The target is a bacteriocin immunity protein from Erysipelotrichaceae bacterium RD49.

Target sequence: MNKADKIKAIQKTILGAEKQPGDEVILHDLLEKTGDIKRNYQDYLTTGDLDIELQQIPDADYELCTALLTAILREGYHSMFDNTIRQRAKAGQIRSLLERMVETLQNSKS

Starting binder sequence: SRQRREAFEQGEKVRQAIIAHPAVPLEDIKKLVEELIKLANPYIEKLRKGEEGGLSKEQREQLIEILERPLTNSKLFLRMESN

All structures and changes in binding described here are computational predictions, with no laboratory measurement behind them.

## Design 1: position 18

Mutating isoleucine 18 to arginine yields a binder predicted to grip the target less firmly than the reference, the best design so far, which here is the starting sequence. Ile18, in the binder's first helix, only grazes the target's His78 and Met80. The mutant cannot be placed reliably on the target, so its contacts are unknown, but a long, charged side chain may be hard to accommodate here. The mutation is dropped.

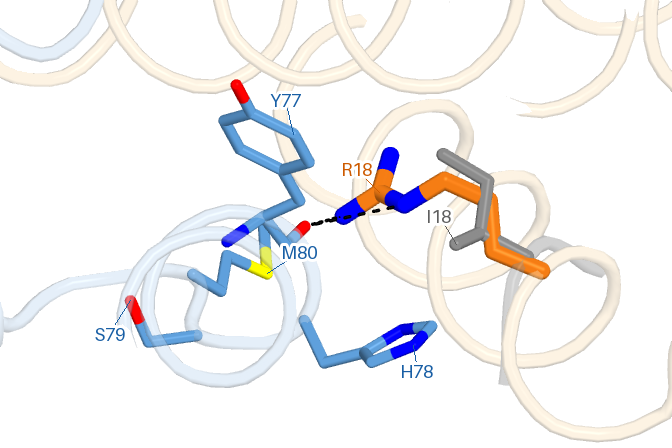
Binder isoleucine 18 to arginine, with the old side chain in gray, the new one in orange, and target Tyr77, His78, Ser79 and Met80 in blue. These views use one predicted model apiece and draw its polar contacts as dashes; the text goes by what most predictions agree on, which may be fewer bonds.

## Design 2: position 69

Introducing arginine 69 to alanine into the binder lowers its predicted affinity. From the third helix, Arg69 forms a salt bridge with target Glu24, hydrogen-bonds to the backbone of Asp82, and rests against Asp82 and Asn83. Alanine has neither the reach nor the polar groups for this, which probably explains why no convincing complex emerges. Arg69 stays.

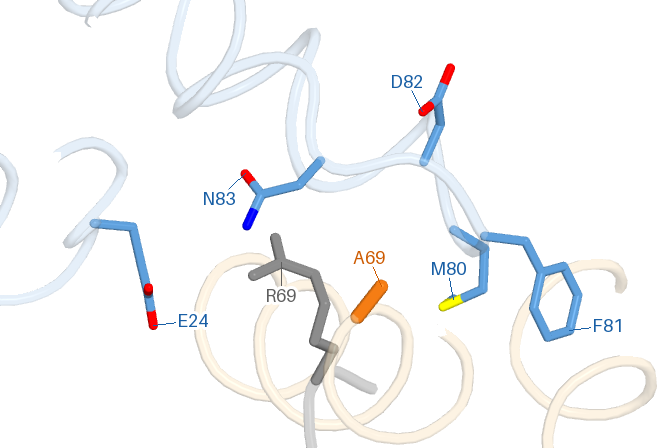
Binder arginine 69 to alanine, near target Glu24, Asp82 and Asn83.

## Design 3: positions 15, 69 and 73

With arginine 15 to tyrosine, arginine 69 to phenylalanine and asparagine 73 to serine, engagement with the target is expected to fade. In the reference, Arg15 lies against target Met80, Asn73 lies against target Tyr77, and Arg69 makes the polar links just described. The variant's placement is uncertain. Losing Arg69 could be enough, as design 2 suggests, but the three effects cannot be separated, and none of the mutations is kept.

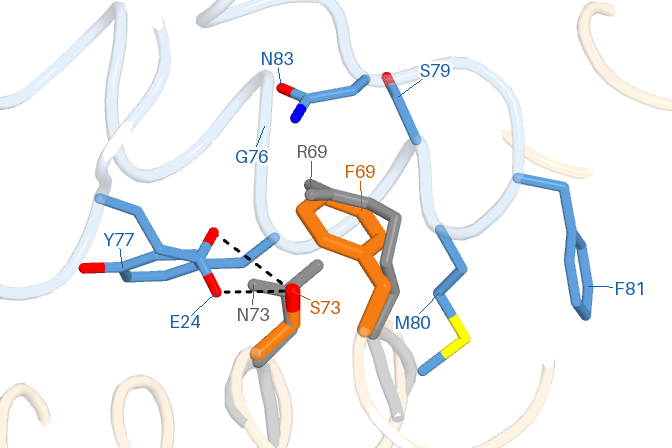
Binder arginine 69 to phenylalanine and asparagine 73 to serine, with target residues including Glu24, Tyr77 and Asn83.

## Design 4: position 76

In the leucine 76 to valine variant, predicted recognition of the target is poorer. Leu76 extends from the third helix to the target's Glu24, Val25, His28 and Tyr77. Valine is also hydrophobic, but it is shorter and branches next to the backbone, so it may fail to span this surface. No dependable bound arrangement is found, and leucine remains.

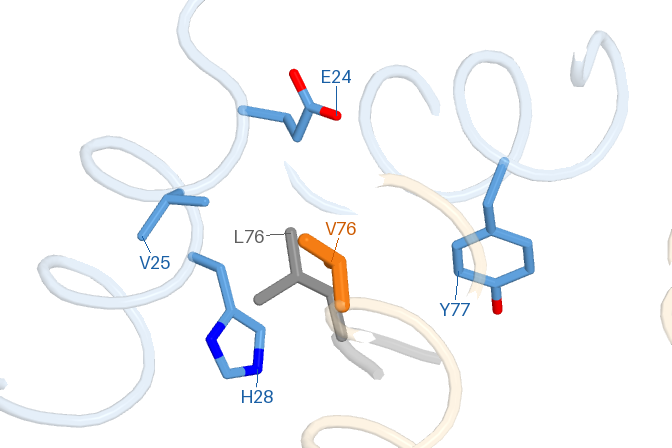
Binder leucine 76 to valine, among target Glu24, Val25, His28 and Tyr77.

## Design 5: position 77

Changing phenylalanine 77 to histidine gives a binder expected to hold the target less firmly than the reference. The binder's Phe77 sits against the target's Tyr77. Histidine keeps a flat ring but is more polar, and the variant has no well-defined docking position. A plausible reading is that this site values a nonpolar surface more than a ring. The reference is unchanged.

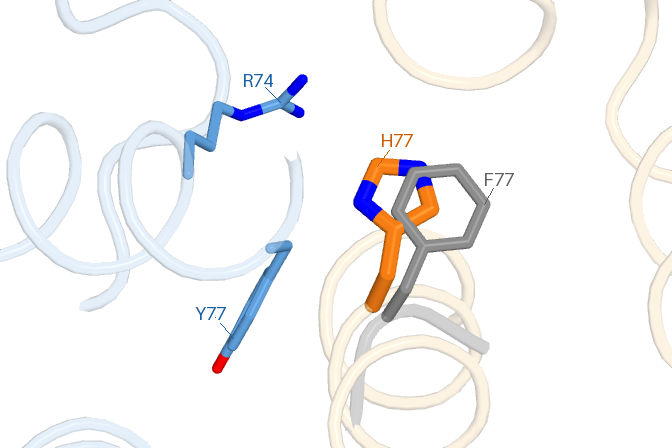
Binder phenylalanine 77 to histidine, beside target Arg74 and Tyr77.

## Design 6: position 81

The mutation glutamate 81 to valine reduces the computed affinity. Glu81, near the end of the binder's third helix, forms a salt bridge with target Arg74. Valine cannot pair with that charge, and the modelled complex becomes unreliable. Leaving Arg74 without an acidic partner may be the cost, so this mutation too is set aside.

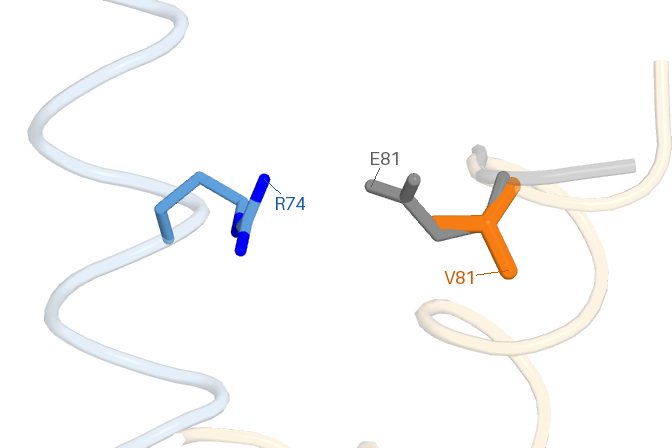
Binder glutamate 81 to valine, next to target Arg74.

## Design 7: positions 73, 80 and 81

When asparagine 73 to phenylalanine, methionine 80 to glutamate and glutamate 81 to leucine are combined, modelled engagement likely intensifies. Phe73 keeps the contact with target Tyr77 and offers it a broader nonpolar face. The binder's Met80 lay among target His28, Ile37, Leu73, Arg74 and Tyr77. Glu80 still touches His28 and Ile37 and retains a backbone hydrogen bond to Arg39, while adding a hydrogen bond to His28 and salt bridges with Arg39 and Arg74. Leu81 merely brushes Arg39.

Arg74 thus has a new acidic partner, which may be why Glu81 can go here but not in design 6. Elsewhere, binder Arg15 shifts from target Met80 toward Tyr77 and His78. No single mutation can be credited, and all three enter the new reference.

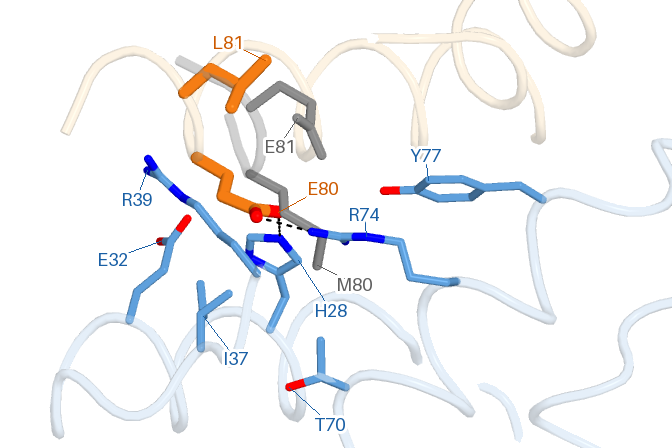
Binder methionine 80 to glutamate and glutamate 81 to leucine, with target residues including His28, Ile37, Arg39 and Arg74.

## Design 8: position 70

With proline 70 to arginine, predicted recognition is essentially intact. Pro70, in the third helix, rests on target Met80, whereas Arg70 only skims Met80 and Tyr77. Binder Phe73 gains contact with target Glu24 and Gly76, while binder Ile66 loses contact with target Met80. These gains and losses may roughly cancel, and the reference keeps its proline.

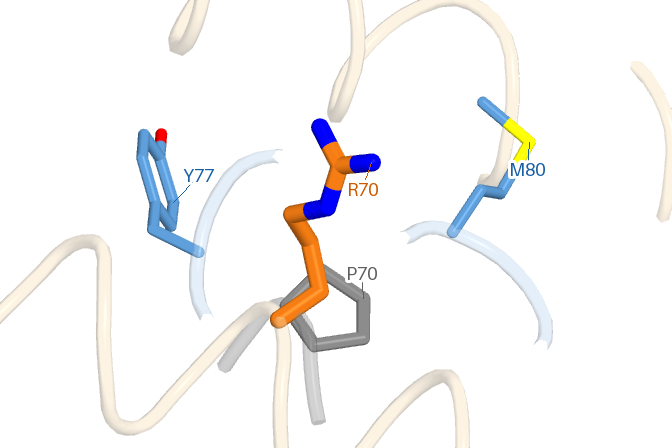
Binder proline 70 to arginine, beside target Tyr77 and Met80.

## Design 9: position 11

Mutating glycine 11 to alanine yields a binder predicted to grip far less firmly than the reference. Gly11, in the first helix, lies at the fringe of target Met80. The added methyl group might crowd that residue in this particular sequence, but with no trustworthy model of the complex, the size of the loss remains unexplained. The mutation is not adopted.

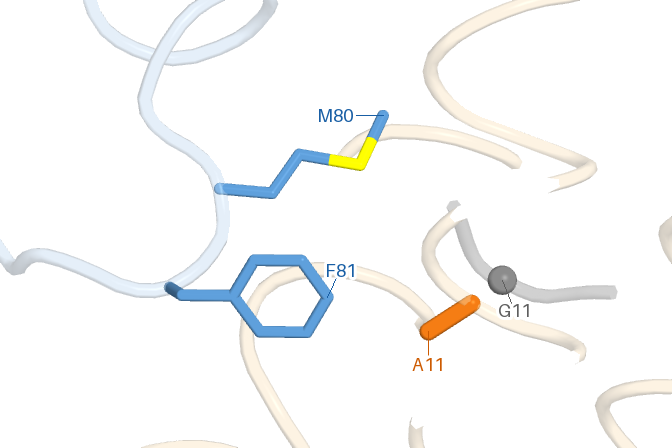
Binder glycine 11 to alanine, near target Met80 and Phe81.

## Design 10: position 62

Introducing glutamine 62 to lysine raises the predicted affinity. Gln62, in the third helix, has no lasting contact with the target, and Lys62 only just reaches target Phe81. Meanwhile, binder Phe77 loosens against target Tyr77. These contacts do not account for the gain, but the variant becomes the reference.

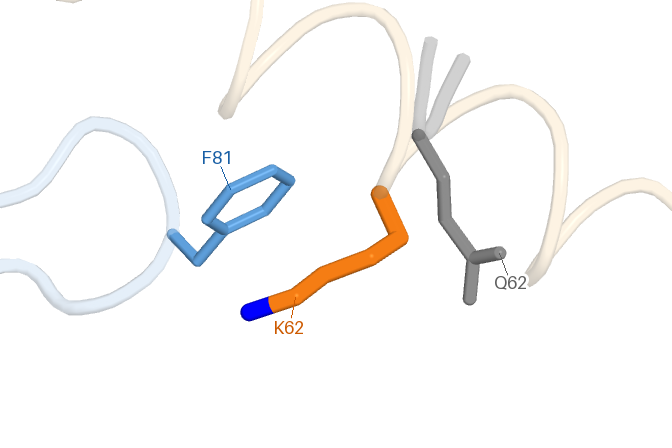
Binder glutamine 62 to lysine, near target Phe81.

## Design 11: position 70

With proline 70 to arginine, now alongside Lys62, engagement is expected to weaken. Arg70 trades the proline's close fit against target Met80 for a glancing contact. New hydrogen bonds appear from binder Lys62 to the backbone of target Phe81 and from binder Arg15 to target His78, so the contacts give no clear reason for the decline. A mutation that is neutral in one sequence can be costly in a close relative. Pro70 stays in the reference.

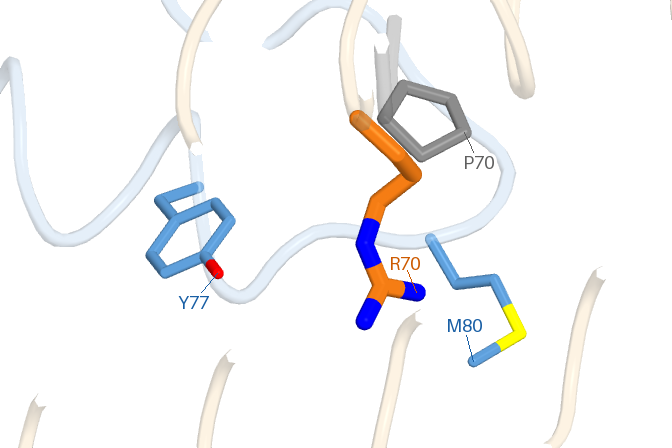
Binder proline 70 to arginine, with target Tyr77 and Met80.

## Design 12: positions 19, 76 and 79

In the variant carrying isoleucine 19 to glutamate, leucine 76 to alanine and arginine 79 to asparagine, predicted recognition is much poorer. In the reference, Ile19 leans on target His78, Leu76 covers Glu24, Val25 and His28, and Arg79 forms salt bridges with Asp29 and Glu32. The variant gives up both nonpolar bulk and charge pairing, and it finds no credible position on the target. Any of these losses could contribute, and all three mutations are discarded.

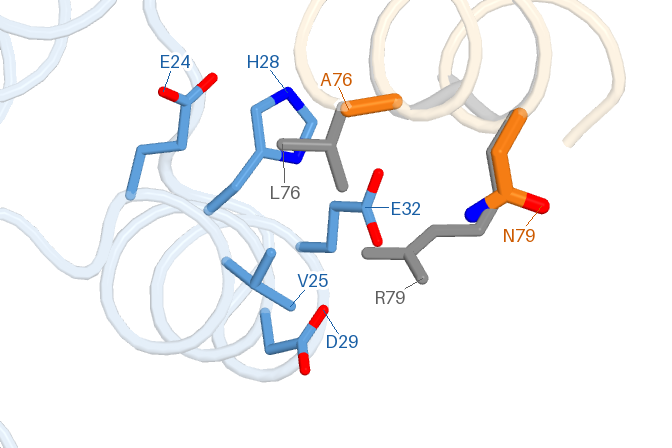
Binder leucine 76 to alanine and arginine 79 to asparagine, laid onto the earlier design's pose beside target Glu24, Val25, His28, Asp29 and Glu32.

## Design 13: positions 11, 70 and 77

Together, glycine 11 to alanine, proline 70 to arginine and phenylalanine 77 to isoleucine yield a binder predicted to grip more firmly than the reference. Ala11, like the glycine, only grazes target Met80. Arg70 now lies along target Tyr77 and Met80 and hydrogen-bonds to the backbone of Tyr77 and Ser79. Ile77 nestles against Tyr77, which Phe77 was scarcely reaching. Binder Phe73 spreads onto target Glu24, Gly76 and Ile85, although binder Arg69 loses its salt bridge with Glu24.

Neither Ala11 nor Arg70 helps alone. Perhaps the combination seats the helices slightly differently, making room for the methyl group and bringing the arginine within reach of the target's backbone. Ile77 is never tested alone, so the credit belongs to the set, which is carried forward.

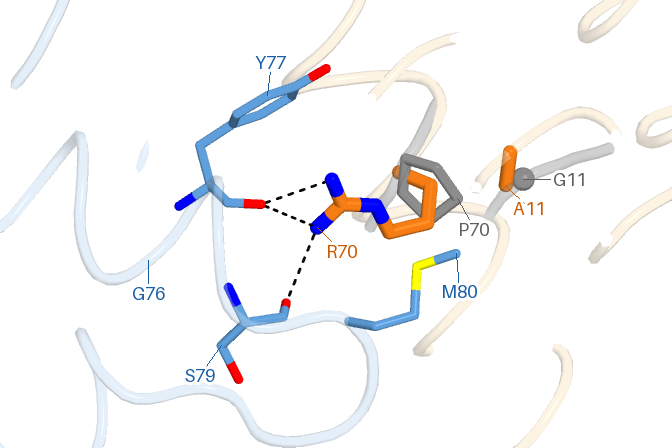
Binder proline 70 to arginine and glycine 11 to alanine, with target Gly76, Tyr77, Ser79 and Met80.

## Design 14: positions 7, 70 and 81

Introducing alanine 7 to valine, arginine 70 to valine and leucine 81 to glutamate sharply lowers the computed affinity. Position 7, in the first helix, stays clear of the target, and position 81 remains at the edge of target Arg39. Val70 still touches target Met80 but lacks the arginine's backbone hydrogen bonds and its contact with Tyr77. Binder Ile77 also slips off Tyr77. Position 70 is the likeliest cause, though it is not isolated, and the reference stands.

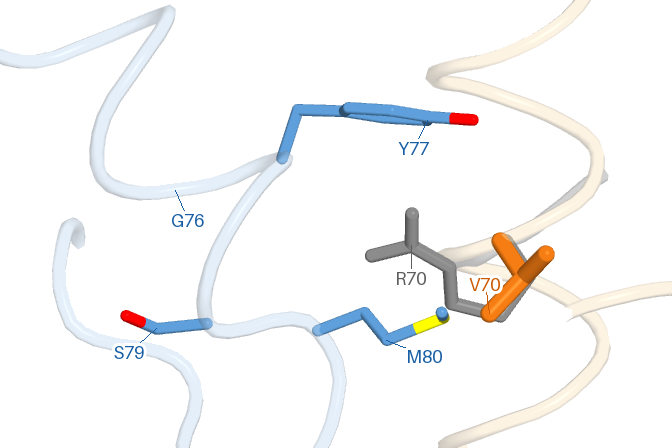
Binder arginine 70 to valine, facing target Gly76, Tyr77, Ser79 and Met80.

## Design 15: positions 15, 73 and 76

With arginine 15 to glycine, phenylalanine 73 to lysine and leucine 76 to phenylalanine, modelled engagement likely fades a great deal. In the reference, Arg15 lies against target Tyr77 and His78, Phe73 fits among Glu24, Leu73, Gly76, Tyr77 and Ile85, and Leu76 meets Glu24, Val25 and His28. The variant cannot be docked with any certainty. Removing one side chain, putting a charge in a largely nonpolar site and enlarging the leucine could each do harm. None is retained.

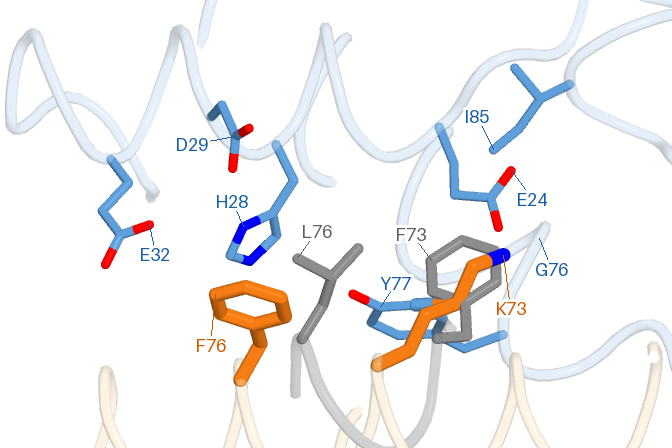
Binder phenylalanine 73 to lysine and leucine 76 to phenylalanine, with target residues including Glu24, His28, Tyr77 and Ile85.

## Design 16: position 18

In the isoleucine 18 to valine variant, predicted recognition is better. By this stage Ile18 touches target Tyr77, and the smaller valine preserves that contact. Binder Ala11 now settles against target Met80, while binder Arg15 and Thr72 lose contact with Tyr77 and Glu24, respectively. Trimming the side chain may let the first helix sit more snugly, which would also fit the poor result with the long arginine in design 1. This variant becomes the reference.

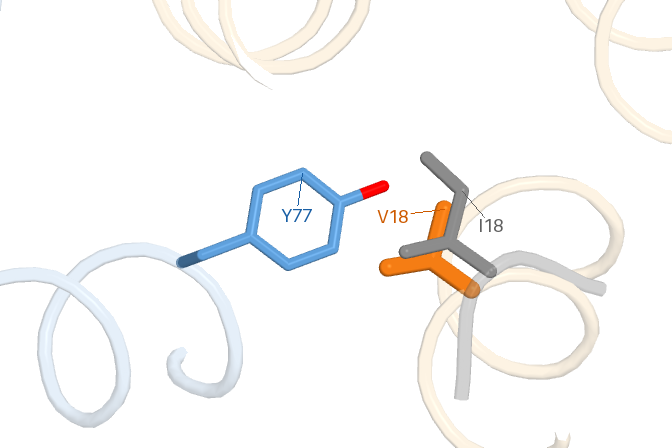
Binder isoleucine 18 to valine, beside target Tyr77.

## Design 17: position 81

Changing leucine 81 to valine gives a binder expected to hold the target less firmly than the reference. Both side chains make only slight contact with target Arg39, so the contacts do not explain the difference. Valine is less suited to helices than leucine and might unsettle the turn that carries binder Glu80, an effect that could also contribute in design 6. Leu81 is kept.

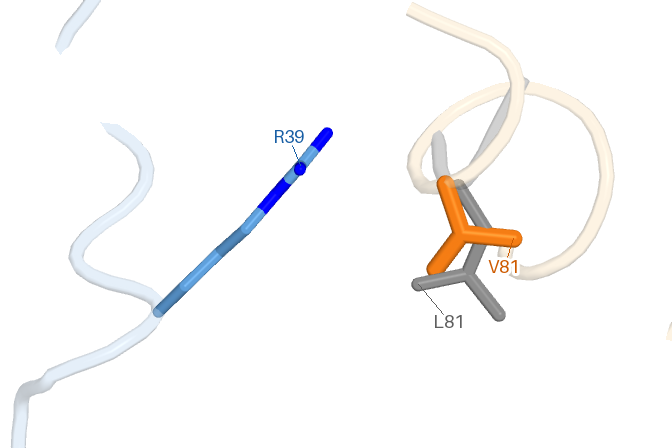
Binder leucine 81 to valine, near target Arg39.

## Design 18: position 69

The mutation arginine 69 to tyrosine greatly lowers the predicted affinity. Arg69 now hydrogen-bonds to the backbone of target Gly76, Ser79, Met80 and Asp82, and touches Asn83. Its guanidinium group can donate hydrogen bonds in several directions, which a tyrosine hydroxyl cannot match. As with the earlier replacements here, no reliable complex results, and the arginine remains.

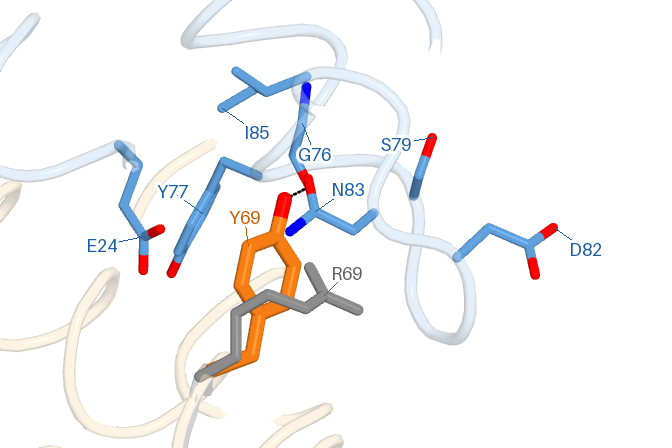
Binder arginine 69 to tyrosine, with target residues including Gly76, Ser79, Asp82 and Asn83.

## Design 19: position 80

With glutamate 80 to leucine, engagement is expected to fall steeply. Leu80 keeps the contact with target Ile37 and the backbone hydrogen bond to Arg39, but loses the interactions with His28 and the salt bridges with Arg39 and Arg74. Because this mutation is made alone, it is good evidence that the carboxylate matters at this basic site. The reference keeps Glu80.

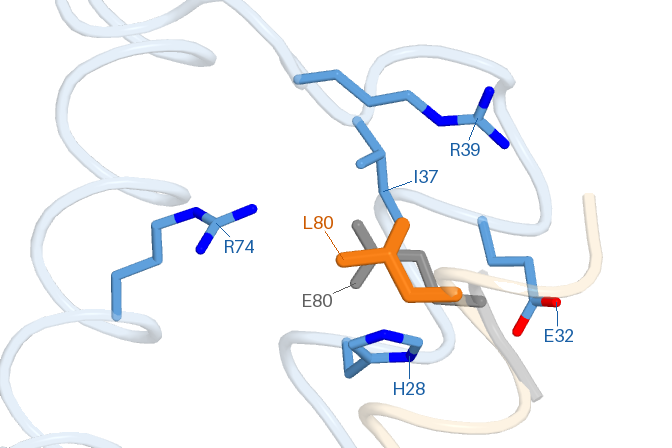
Binder glutamate 80 to leucine, among target His28, Glu32, Ile37, Arg39 and Arg74.

## What the predictions favor

The best binder is design 16, which has a confidently modelled interface and is predicted to bind far better than the starting sequence. It carries Ala11, Val18, Lys62, Arg70, Phe73, Ile77, Glu80 and Leu81.

Final binder sequence: SRQRREAFEQAEKVRQAVIAHPAVPLEDIKKLVEELIKLANPYIEKLRKGEEGGLSKEQREKLIEILERRLTFSKLILRELSN

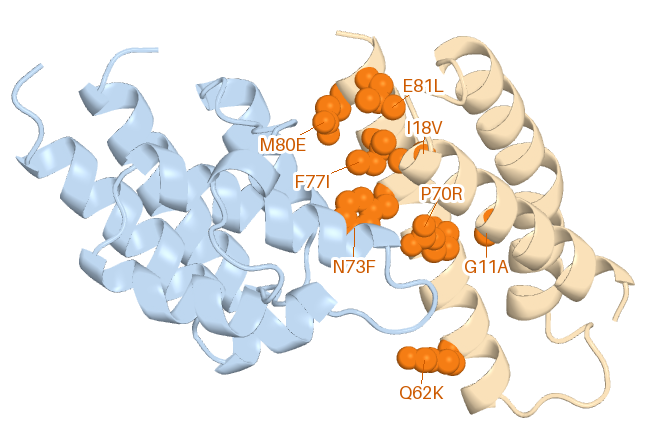
The final complex, with the target in pale blue, the binder in pale orange, and side chains that differ from the start as orange spheres.

The binder's third helix carries most of the interface. The predictions favor arginine at 69, donating hydrogen bonds to the target's backbone between Gly76 and Asp82, and glutamate at 80, facing His28, Arg39 and Arg74. Arginine at 70 adds backbone hydrogen bonds, but is favored only in combination with Ala11 and Ile77. Binder Arg79 pairs with target Asp29 and Glu32, and binder Glu65 with target Arg86, though neither is tested alone.

Between these polar anchors, the modelled interface calls for well-fitted nonpolar side chains: phenylalanine at 73, isoleucine at 77 and a compact valine at 18 around target Tyr77, and leucine at 76 against Glu24 and Val25. Binder Phe8 and Ile66 cover target Phe81, while binder Arg15 and Ile19 meet His78. Lys62 and Leu81 are preferred for reasons their contacts do not reveal.

The predictions argue against replacing Arg69, leaving target Arg74 without an acidic partner, shortening Leu76, and placing arginine at 18, histidine at 77 or valine at 81. They also favor judging positions 11, 70 and 77 together, since mutations that bring no gain alone can belong to a better combination.